Client: The target is the error-prone repair protein UmuD from Hydrogenophilus.

Target sequence: MYSTGFPSPAEHEWEKPLSLDRYLIAHPLATFFMRVGGDSLIAHGIHPGDILIVDRAVTPKVGDWVIAVEAGSFAVRCVERGQPLMVWGVVVGIARKLR

Starting antibody Fv: VH: QVQLQQPGAELVKPGASVKVSCKASGYTGPILAMYWVKQRPGQGLEWIGRINPEFDKINYNQKFKGKATLTVDKSSSTAYMQLSSLTSEDSAVYYCAIWILDNGQEAYYWGQGTSVTVSS VL: DIVMTQSQKFMSTSVGDRVSVTCKASQNIGSRLAWYQQKPGQSPKALIYSASWRQSGVPDRFTGSGSGTDFTLTISNVQSEDLAEYFCQQNYADPSTFGAGTKLELK

Structure prediction before any mutation:
């Protein structure tokens, strides 16, 4: 009897272990990593030092977080109805180190 | 290595036009923008405008609308700036610059500049 | 237009010193500020983008800090090749605008 938060490796050897790369990266050749430098997005759960996983092959939808091109820089935006953005890529995940 | 190739100098007459090229090479990532900057002694750096090629968008400094026309040939990674109705106020060094992702990181590179001299 | 102010036109320093070049924006620009170095007869070279991110190939003695309206380029352990003019640029809104520059001179 196994009581961990994960399947036992001996009983589930045919299942591949969880990999953050496989979980977070659907299109490796179109995926970029961007570090969050400021704290302006903390209210939205995006913290300084976070790594944003950005997929340029994903079509943005309302409610997605995206990297937009605004003037001469990147900006992190949430896609809203009726607000056009120059979307460079969709944020498909966040990685945060706590130590 | 990333290079932006511009002609070194252009000597032109008042009232004429000049077209300055800027060819980008040696990069591997996407071009986010190409832009132009004017520099005269004692007047600092003035941004002329920007092309975002992937979005087919061009934005001008209002000061340069009607003076400068920016175009890009995406297939050759070459930007062009045409200056029209030249006067002595247009004599300056003109830089092209590029905003790219280079090995997954943002990078900014400048050409060596084109010295435009307007004289009769 | 967003005015970028570099209040010191000249700064005197010695090799080995730590020097800070300041830049103030006329409105909140977040972190959308770049720093450039320009030597006589040369084009600008990018040092810092997004207020604090060092471009690849730039020595780590160059650091950028600040957000909002107040920004600083710090050069630690100044070398003779660092004697140049330093410009800030905002990339927050069109037209992009530059500071007037700060010339770093040897004492």
């Amino acid at each position: 009897m196994y009581s961990t938060g994960f399947p036992s490796p001996a009983e589930h050897e045919w299942e591949k272990p969880l990999s953050l790369d496989r979980y977070l990266i659907a299109h490796p050749l179109a995926t970029f990593f961007m570090r969050v430098g400021g704290d302006s997005l903390i209210a939205h759960g995006i913290h300084p030092g976070d790594i944003l996983i950005v997929d340029r092959a994903v079509t943005p939808k309302v409610g997605d977080w995206v990297i937009a091109v605004e003037a001469g820089s990147f900006a992190v935006r949430c896609v809203e109805r009726g607000q056009p953005l120059m979307v460079w890529g969709v944020v498909v995940g966040i990685a945060r180190k706590l130590r | 290595q990333v290079q932006l190739q511009q002609p070194g100098a252009e000597l032109v007459k008042p009232g004429a036009s000049v077209k300055v090229s800027c060819k980008a090479s040696g990069y591997t990532g996407p071009i986010l923008a190409m832009y132009w900057v004017k520099q005269r002694p004692g007047q600092g750096l003035e941004w002329i405008g920007r092309i975002n090629p992937e979005f087919d968008k061009i934005n001008y400094n209002q000061k340069f609308k009607g003076k400068a026309t920016l175009t890009v040939d995406k297939s050759s990674s070459t930007a062009y700036m045409q200056l029209s109705s030249l006067t002595s106020e247009d004599s300056a060094v003109y830089y092209c610059a590029i905003w790219i992702l280079d090995n997954g990181q943002e990078a900014y590179y400048w050409g060596q500049g084109t010295s435009v001299t307007v004289s009769s | 237009d967003i005015v970028m102010t570099q209040s010191q036109k000249f700064m005197s320093t010695s090799v080995g010193d730590r020097v800070s070049v300041t830049c103030k924006a006329s409105q909140n620009i977040g972190s959308r500020l770049a720093w450039y170095q320009q030597k006589p007869g040369q084009s600008p070279k990018a040092l810092i983008y997004s207020a604090s991110w060092r471009q690849s190939g730039v020595p780590d003695r160059f650091t950028g800090s600040g957000s909002g309206t107040d920004f600083t380029l710090t050069i630690s352990n100044v070398q003779s090749e660092d004697l140049a003019e330093y410009f800030c640029q905002q990339n927050y809104a069109d037209p992009s605008t530059f500071g007037a520059g700060t010339k770093l001179e040897l004492k």

Consultant: Every structure and effect on binding discussed here is computed, not measured.

Client: With each chain numbered sequentially, H: and L: marking the heavy and light chains and target residues unprefixed, what does H:K57I/L:N91H do?

Consultant: It ranks far lower than the start, which remains our reference. H:Ile57 rests against Met86 as the lysine does. In CDR-L3, L:His91 keeps a backbone hydrogen bond to Ser73 but loses the asparagine's close fit and backbone pairing with Gly72. The ring may suit this loop poorly, though neither substitution is tested alone.

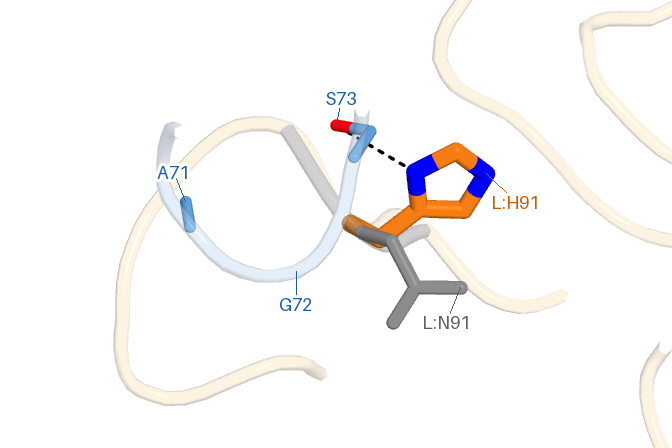
L:N91H beside Ala71, Gly72 and Ser73, with the old side chain gray, the new one orange and target residues blue. Here and below, any dashes link polar atoms that lie close in one sampled model; the discussion ignores those that don't recur across predictions.

Client: What about H:L32F/L:R32K/L:D94M?

Consultant: Predicted binding is much weaker. H:Phe32 still meets Phe74 and Trp88, and L:Met94 stays peripheral. L:Lys32 hydrogen-bonds to Ser73 but lacks the arginine's salt bridge with Glu70. The pose also shifts, parting H:Leu101 from Trp88 and breaking L:Asn91's bond to Ser73, so the cause is hard to localize.

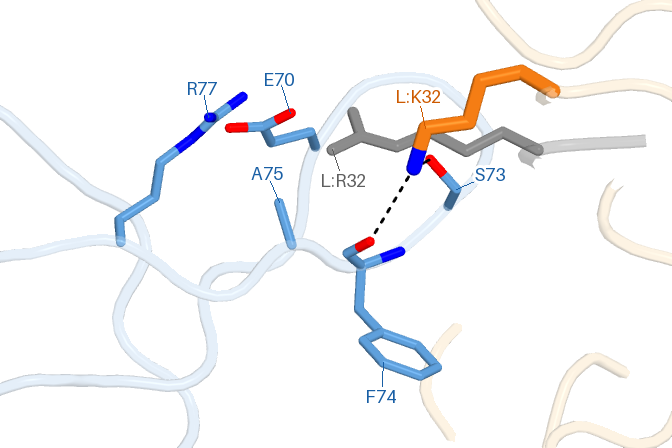
L:R32K with Glu70, Ser73 and Arg77.

Client: And H:N52Y/H:G104V?

Consultant: This design ranks higher and becomes the reference. In CDR-H2, H:Tyr52 keeps the asparagine's contact with Met86, reaches Val69 and hydrogen-bonds to the Gly72 backbone. In CDR-H3, where glycine only grazes Phe33, H:Val104 lies against that ring and pairs backbones with Arg35. Both cover more nonpolar strand surface, which plausibly outweighs L:Asn91 letting go of Gly72.

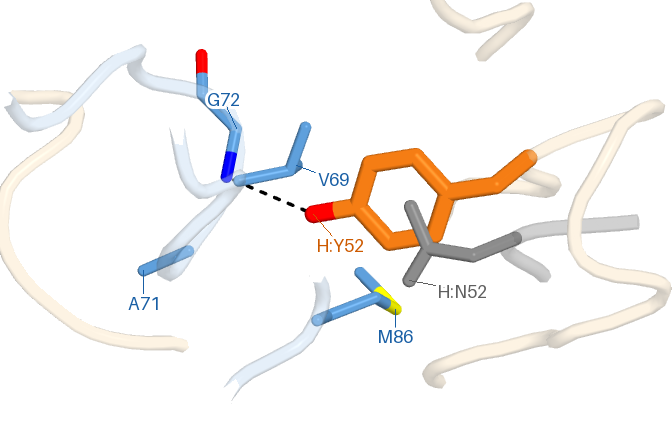
H:N52Y among Val69, Gly72 and Met86.

Client: How does H:W99F/H:Q105N/L:R32K/L:W53Q fare?

Consultant: It is predicted to bind better, and all four substitutions carry forward. The smaller H:Phe99 gives up Val69 but still covers Gly72, Ser73 and Phe74. L:Lys32 hydrogen-bonds to Ser73 and the Phe74 backbone, without the arginine's close approach to the similarly charged Arg77. L:Gln53 trades tryptophan's contact with Arg35 for a hydrogen bond to the Gly37 backbone, while H:Asn105 remains marginal. Better polar pairing may help, but L:R32K also appears in a much weaker design, so the credit belongs to the set.

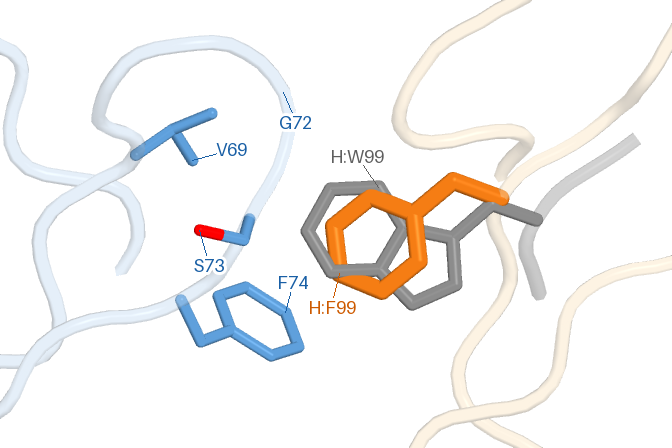
H:W99F with Val69, Gly72, Ser73 and Phe74.

Client: What happens with H:N103E/L:S96W?

Consultant: The pair is predicted to be tolerated, ranking about level, and the reference stays. Unlike serine, L:Trp96 reaches Ala71 and Gly72 and hydrogen-bonds to the Ala71 backbone. H:Glu103 only brushes Phe33, like the asparagine, and H:Leu101 loses Phe74. The added contact brings no net gain here.

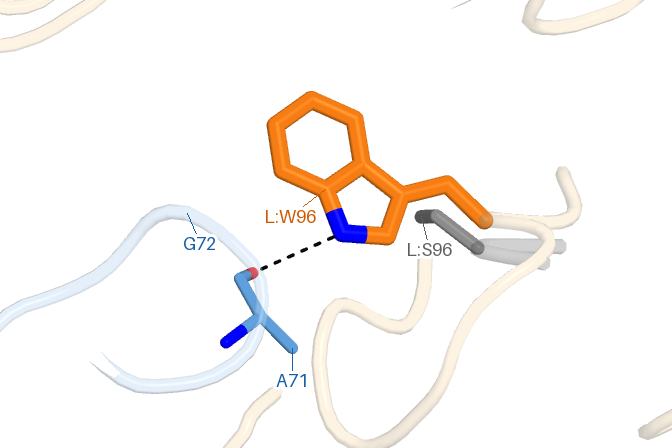
L:S96W beside Ala71 and Gly72.

Client: And H:F55Y/H:L101V?

Consultant: That is inferior by the score. H:Phe55 lies against Met86, Val87 and Trp88; tyrosine keeps Met86 and hydrogen-bonds to the Val87 backbone but loses the other packing. H:Val101 retains leucine's partners, yet nearby H:Val104 loses Met34 and Arg35, backbone bond included. The hydroxyl may displace the ring, or the shorter, branched valine may reshape CDR-H3.

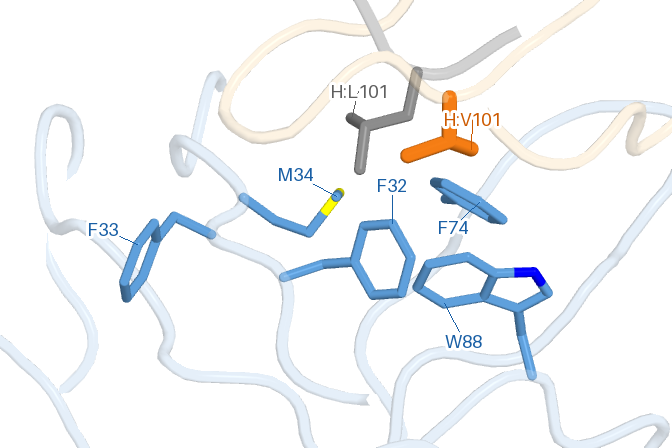
H:L101V among Phe32, Met34, Phe74 and Trp88.

Client: What does H:E54Y/H:F55M/L:D94H give?

Consultant: It is predicted to be severely damaging. H:Tyr54 touches Phe32, Arg56 and Trp88 but cannot form glutamate's salt bridge with Arg56. H:Met55 gains Val69 and loses Val87, while L:His94 hardly meets the target. H:Arg50 also loses its contact with Ala71, and H:Tyr52 its hold on Gly72. The new packing apparently cannot make up for the charge pair and these loop contacts.

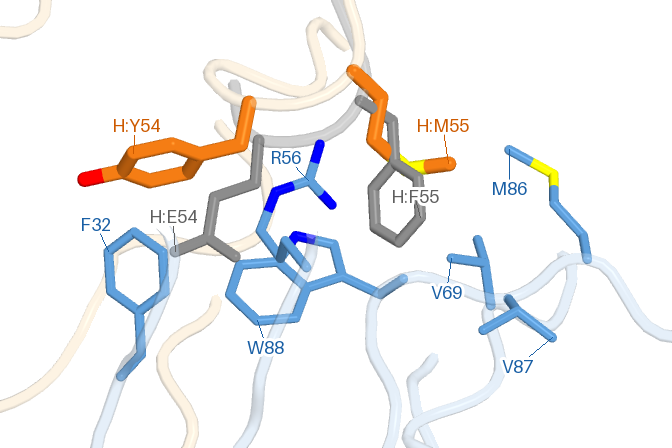
H:E54Y/H:F55M near Arg56, Met86 and Trp88, with the old binder laid onto the new pose.

Client: How about H:E54D/H:V104Y/H:N105T?

Consultant: Predicted binding is essentially unchanged, so the reference stands. H:Asp54, though shorter, preserves the salt bridge with Arg56. H:Tyr104 loses valine's packing against Met34 and Arg35 but keeps Phe33 and the backbone bond to Arg35. H:Thr105 stays at the fringe. The charge and backbone pairing may matter more than the exact side chains.

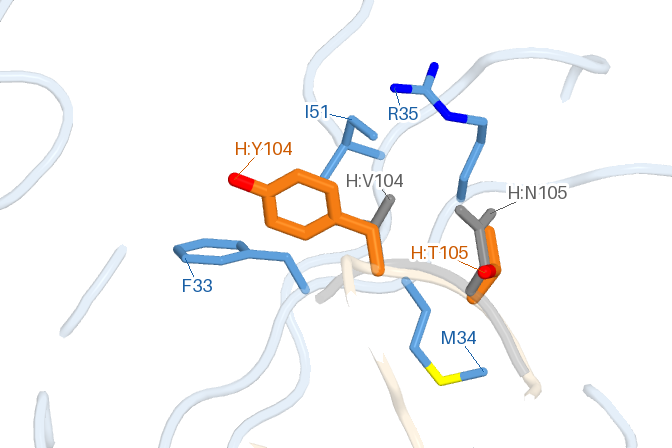
H:V104Y/H:N105T along Phe33, Met34 and Arg35.

Client: And H:E54I/H:N103R/L:Y92S/L:D94Y?

Consultant: This ranks far lower. H:Ile54 forfeits the Arg56 salt bridge and offers little in exchange. The other substituted positions have at most glancing contact before or after. L:Lys32 gains a salt bridge with Glu70 but loses its bond to Phe74. Since aspartate is tolerated and both designs with a neutral H:54 fall sharply, the acid looks important.

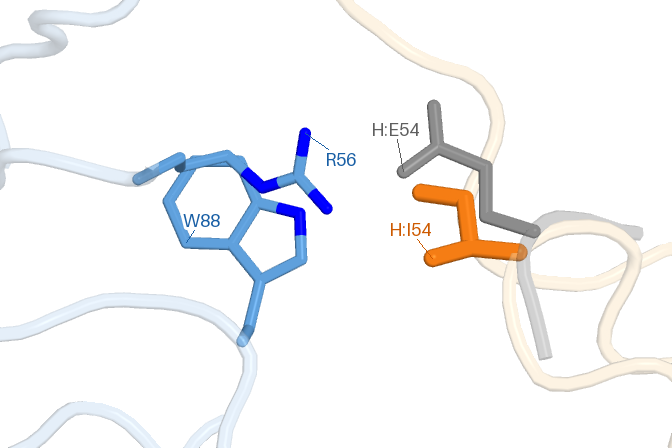
H:E54I near Arg56 and Trp88.

Client: What is the outcome for H:P53I/L:S52Q/L:S96W?

Consultant: It is superior by the score and becomes the reference. L:Trp96 again covers Ala71 and Gly72 and bonds to the Ala71 backbone, now joined in bonding by H:Arg50. H:Leu32 moves from Trp88 toward Val69 and Ser73. Neither H:Ile53 nor L:Gln52 makes steady contact, and the earlier design with this tryptophan merely ties, so contacts do not fully explain the gain. Replacing proline might let CDR-H2 settle differently.

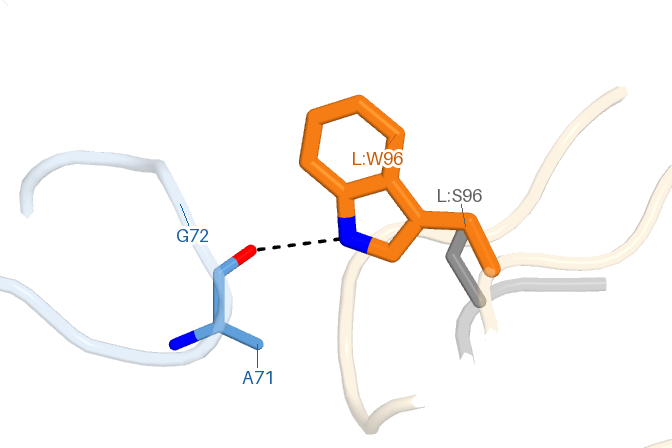
L:S96W with Ala71 and Gly72.

Client: What about H:F99W/H:V104D/H:N105I/L:W96S?

Consultant: It is predicted to bind worse. H:Trp99 regains Val69 and Gly72, but L:Ser96 cannot reach the Ala71 loop. H:Asp104 touches Phe32 instead of Phe33 and loses the backbone pairing with Arg35, and H:Ile105 sits clear of the target. Either the loop or the strand losses could account for the drop.

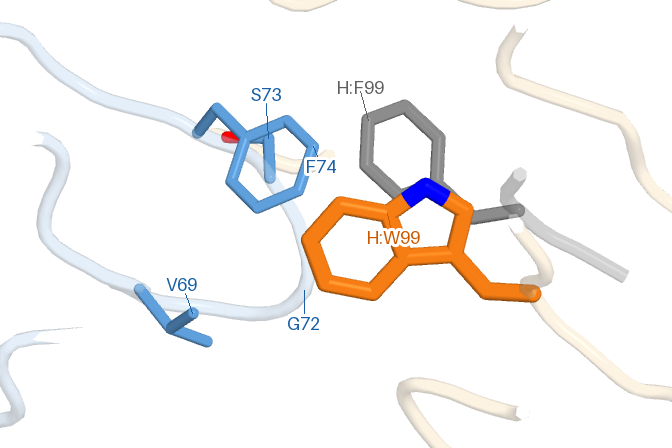
H:F99W against Val69, Gly72, Ser73 and Phe74.

Client: And H:F99W/H:N103E/H:V104A/L:W96S?

Consultant: This also ranks lower. H:Glu103 has no lasting contact, and H:Ala104 keeps both Phe33 and the Arg35 backbone bond, so lost strand pairing is not the explanation here. Suspicion falls on the shared H:F99W/L:W96S, which removes L:Trp96's grip on the loop, though those two effects cannot be separated.

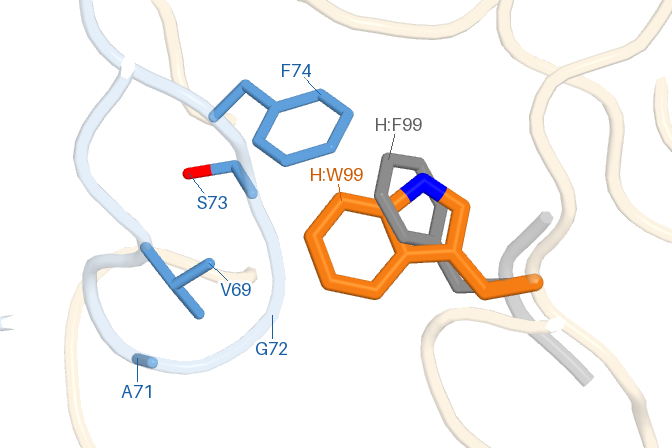
H:F99W near Val69, Ala71, Gly72 and Phe74.

Client: How does H:R50T/H:Y52M/H:V104Q compare?

Consultant: Predicted binding is far weaker. H:Thr50 falls short of Ala71 and Gly72, which arginine reaches. H:Met52 touches Val69 and Ala71 but loses Met86 and tyrosine's hydrogen bond to Gly72. H:Gln104 preserves the Arg35 backbone pairing, so the likelier cost is CDR-H2's lost bonding to the loop backbone.

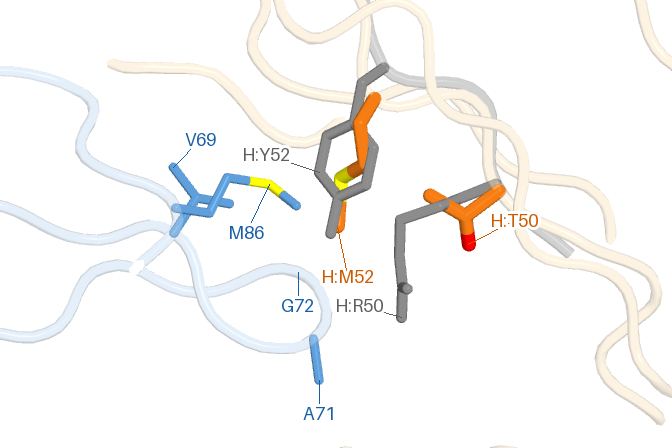
H:R50T/H:Y52M around Val69, Ala71, Gly72 and Met86.

Client: What of H:L32Y/H:F55Y/L:N91E?

Consultant: It is far inferior by the score. The modelled pose is too uncertain to read new contacts from. In the reference, H:Leu32 and H:Phe55 cover largely nonpolar surface around Val69, and L:Asn91 hydrogen-bonds to Ser73. Hydroxyls and a charge may be hard to bury there, but that is conjecture.

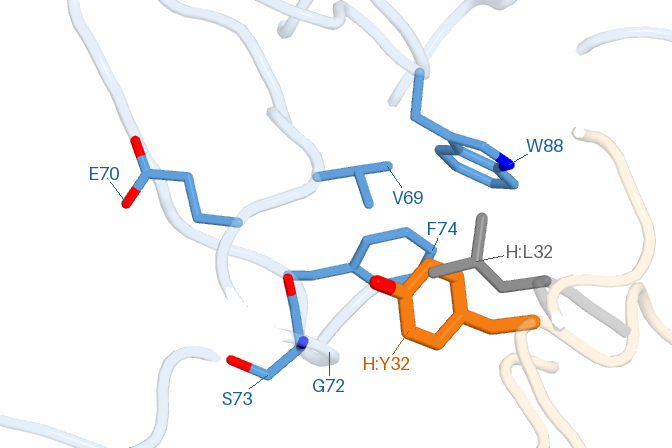
H:L32Y with Val69, Ser73, Phe74 and Trp88.

Client: And H:R50N/H:F99N?

Consultant: The pair is predicted to be damaging. H:Asn50, like threonine, loses the target. H:Asn99 hydrogen-bonds to the Gly72 backbone but gives up the ring's contact with Ser73 and Phe74, and L:Lys32 loses its bonds to both. New hydrogen bonds from H:Tyr35 and H:Glu106 seem insufficient to compensate.

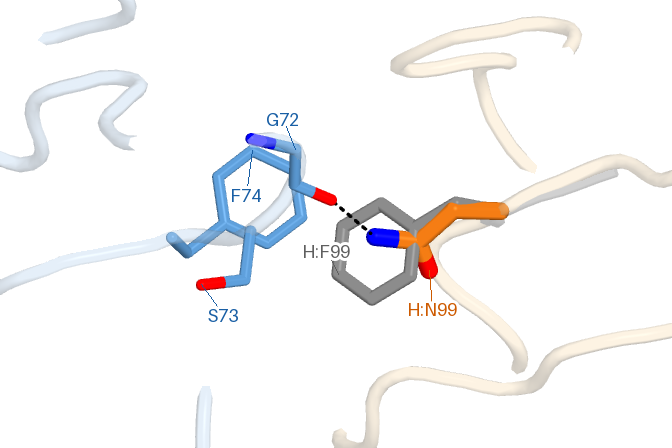
H:F99N beside Gly72, Ser73 and Phe74.

Client: What does L:G30D/L:Q53W do?

Consultant: It ranks about the same and is not carried forward. L:Asp30, like glycine, stays off the target. L:Trp53 keeps a hydrogen bond to the Gly37 backbone and spreads onto Arg35, Pro48 and Gly49, while H:Val104 loses packing against Arg35 and L:Asn91 its bond to Ser73. Gains and losses may cancel.

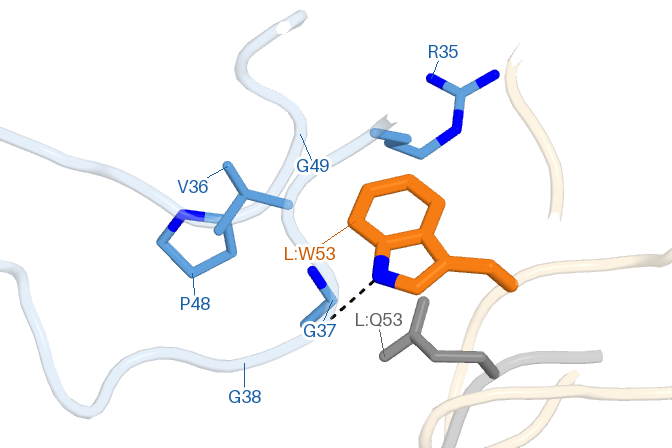
L:Q53W with Arg35, Gly37, Pro48 and Gly49.

Client: Which design is best overall?

Consultant: The current reference, which ranks far higher than the start and has a confidently predicted interface. It carries H:N52Y/H:P53I/H:W99F/H:G104V/H:Q105N and L:R32K/L:S52Q/L:W53Q/L:S96W.

Its sequence: VH: QVQLQQPGAELVKPGASVKVSCKASGYTGPILAMYWVKQRPGQGLEWIGRIYIEFDKINYNQKFKGKATLTVDKSSSTAYMQLSSLTSEDSAVYYCAIFILDNVNEAYYWGQGTSVTVSS VL: DIVMTQSQKFMSTSVGDRVSVTCKASQNIGSKLAWYQQKPGQSPKALIYSAQQRQSGVPDRFTGSGSGTDFTLTISNVQSEDLAEYFCQQNYADPWTFGAGTKLELK

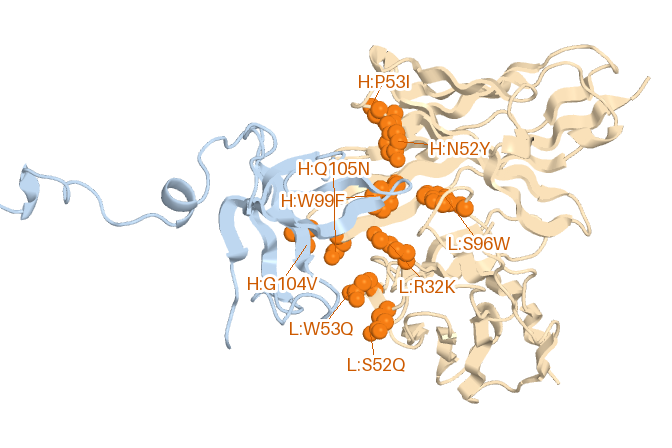
The final complex, with the target pale blue, the binder pale orange and side chains that differ from the start as orange spheres.

Client: So what does this target want from a binder?

Consultant: Substitutions always come in groups here, so individual preferences are inferences. The predictions favor enclosing the stretch from Ala71 to Phe74 with long or aromatic side chains that hydrogen-bond to its backbone: H:Arg50, H:Tyr52, L:Trp96 and L:Lys32. H:Phe99 lies against Ser73 and Phe74, and compact L:Asn91 bonds to Ser73.

They also favor nonpolar cover for Phe32, Met34, Val69, Phe74, Met86 and Trp88, supplied by H:Pro30, H:Leu32, H:Phe55 and H:Leu101, and an acid at H:54 facing Arg56. At H:104, valine or tyrosine meets Phe33 while pairing backbones with Arg35; at L:53, glutamine or tryptophan bonds to Gly37.

They disfavor removing that acid, shortening H:Arg50, replacing H:Phe55 with tyrosine or methionine, putting an aromatic ring at H:32 and enlarging L:Asn91. Extra contact alone does not ensure stronger predicted binding.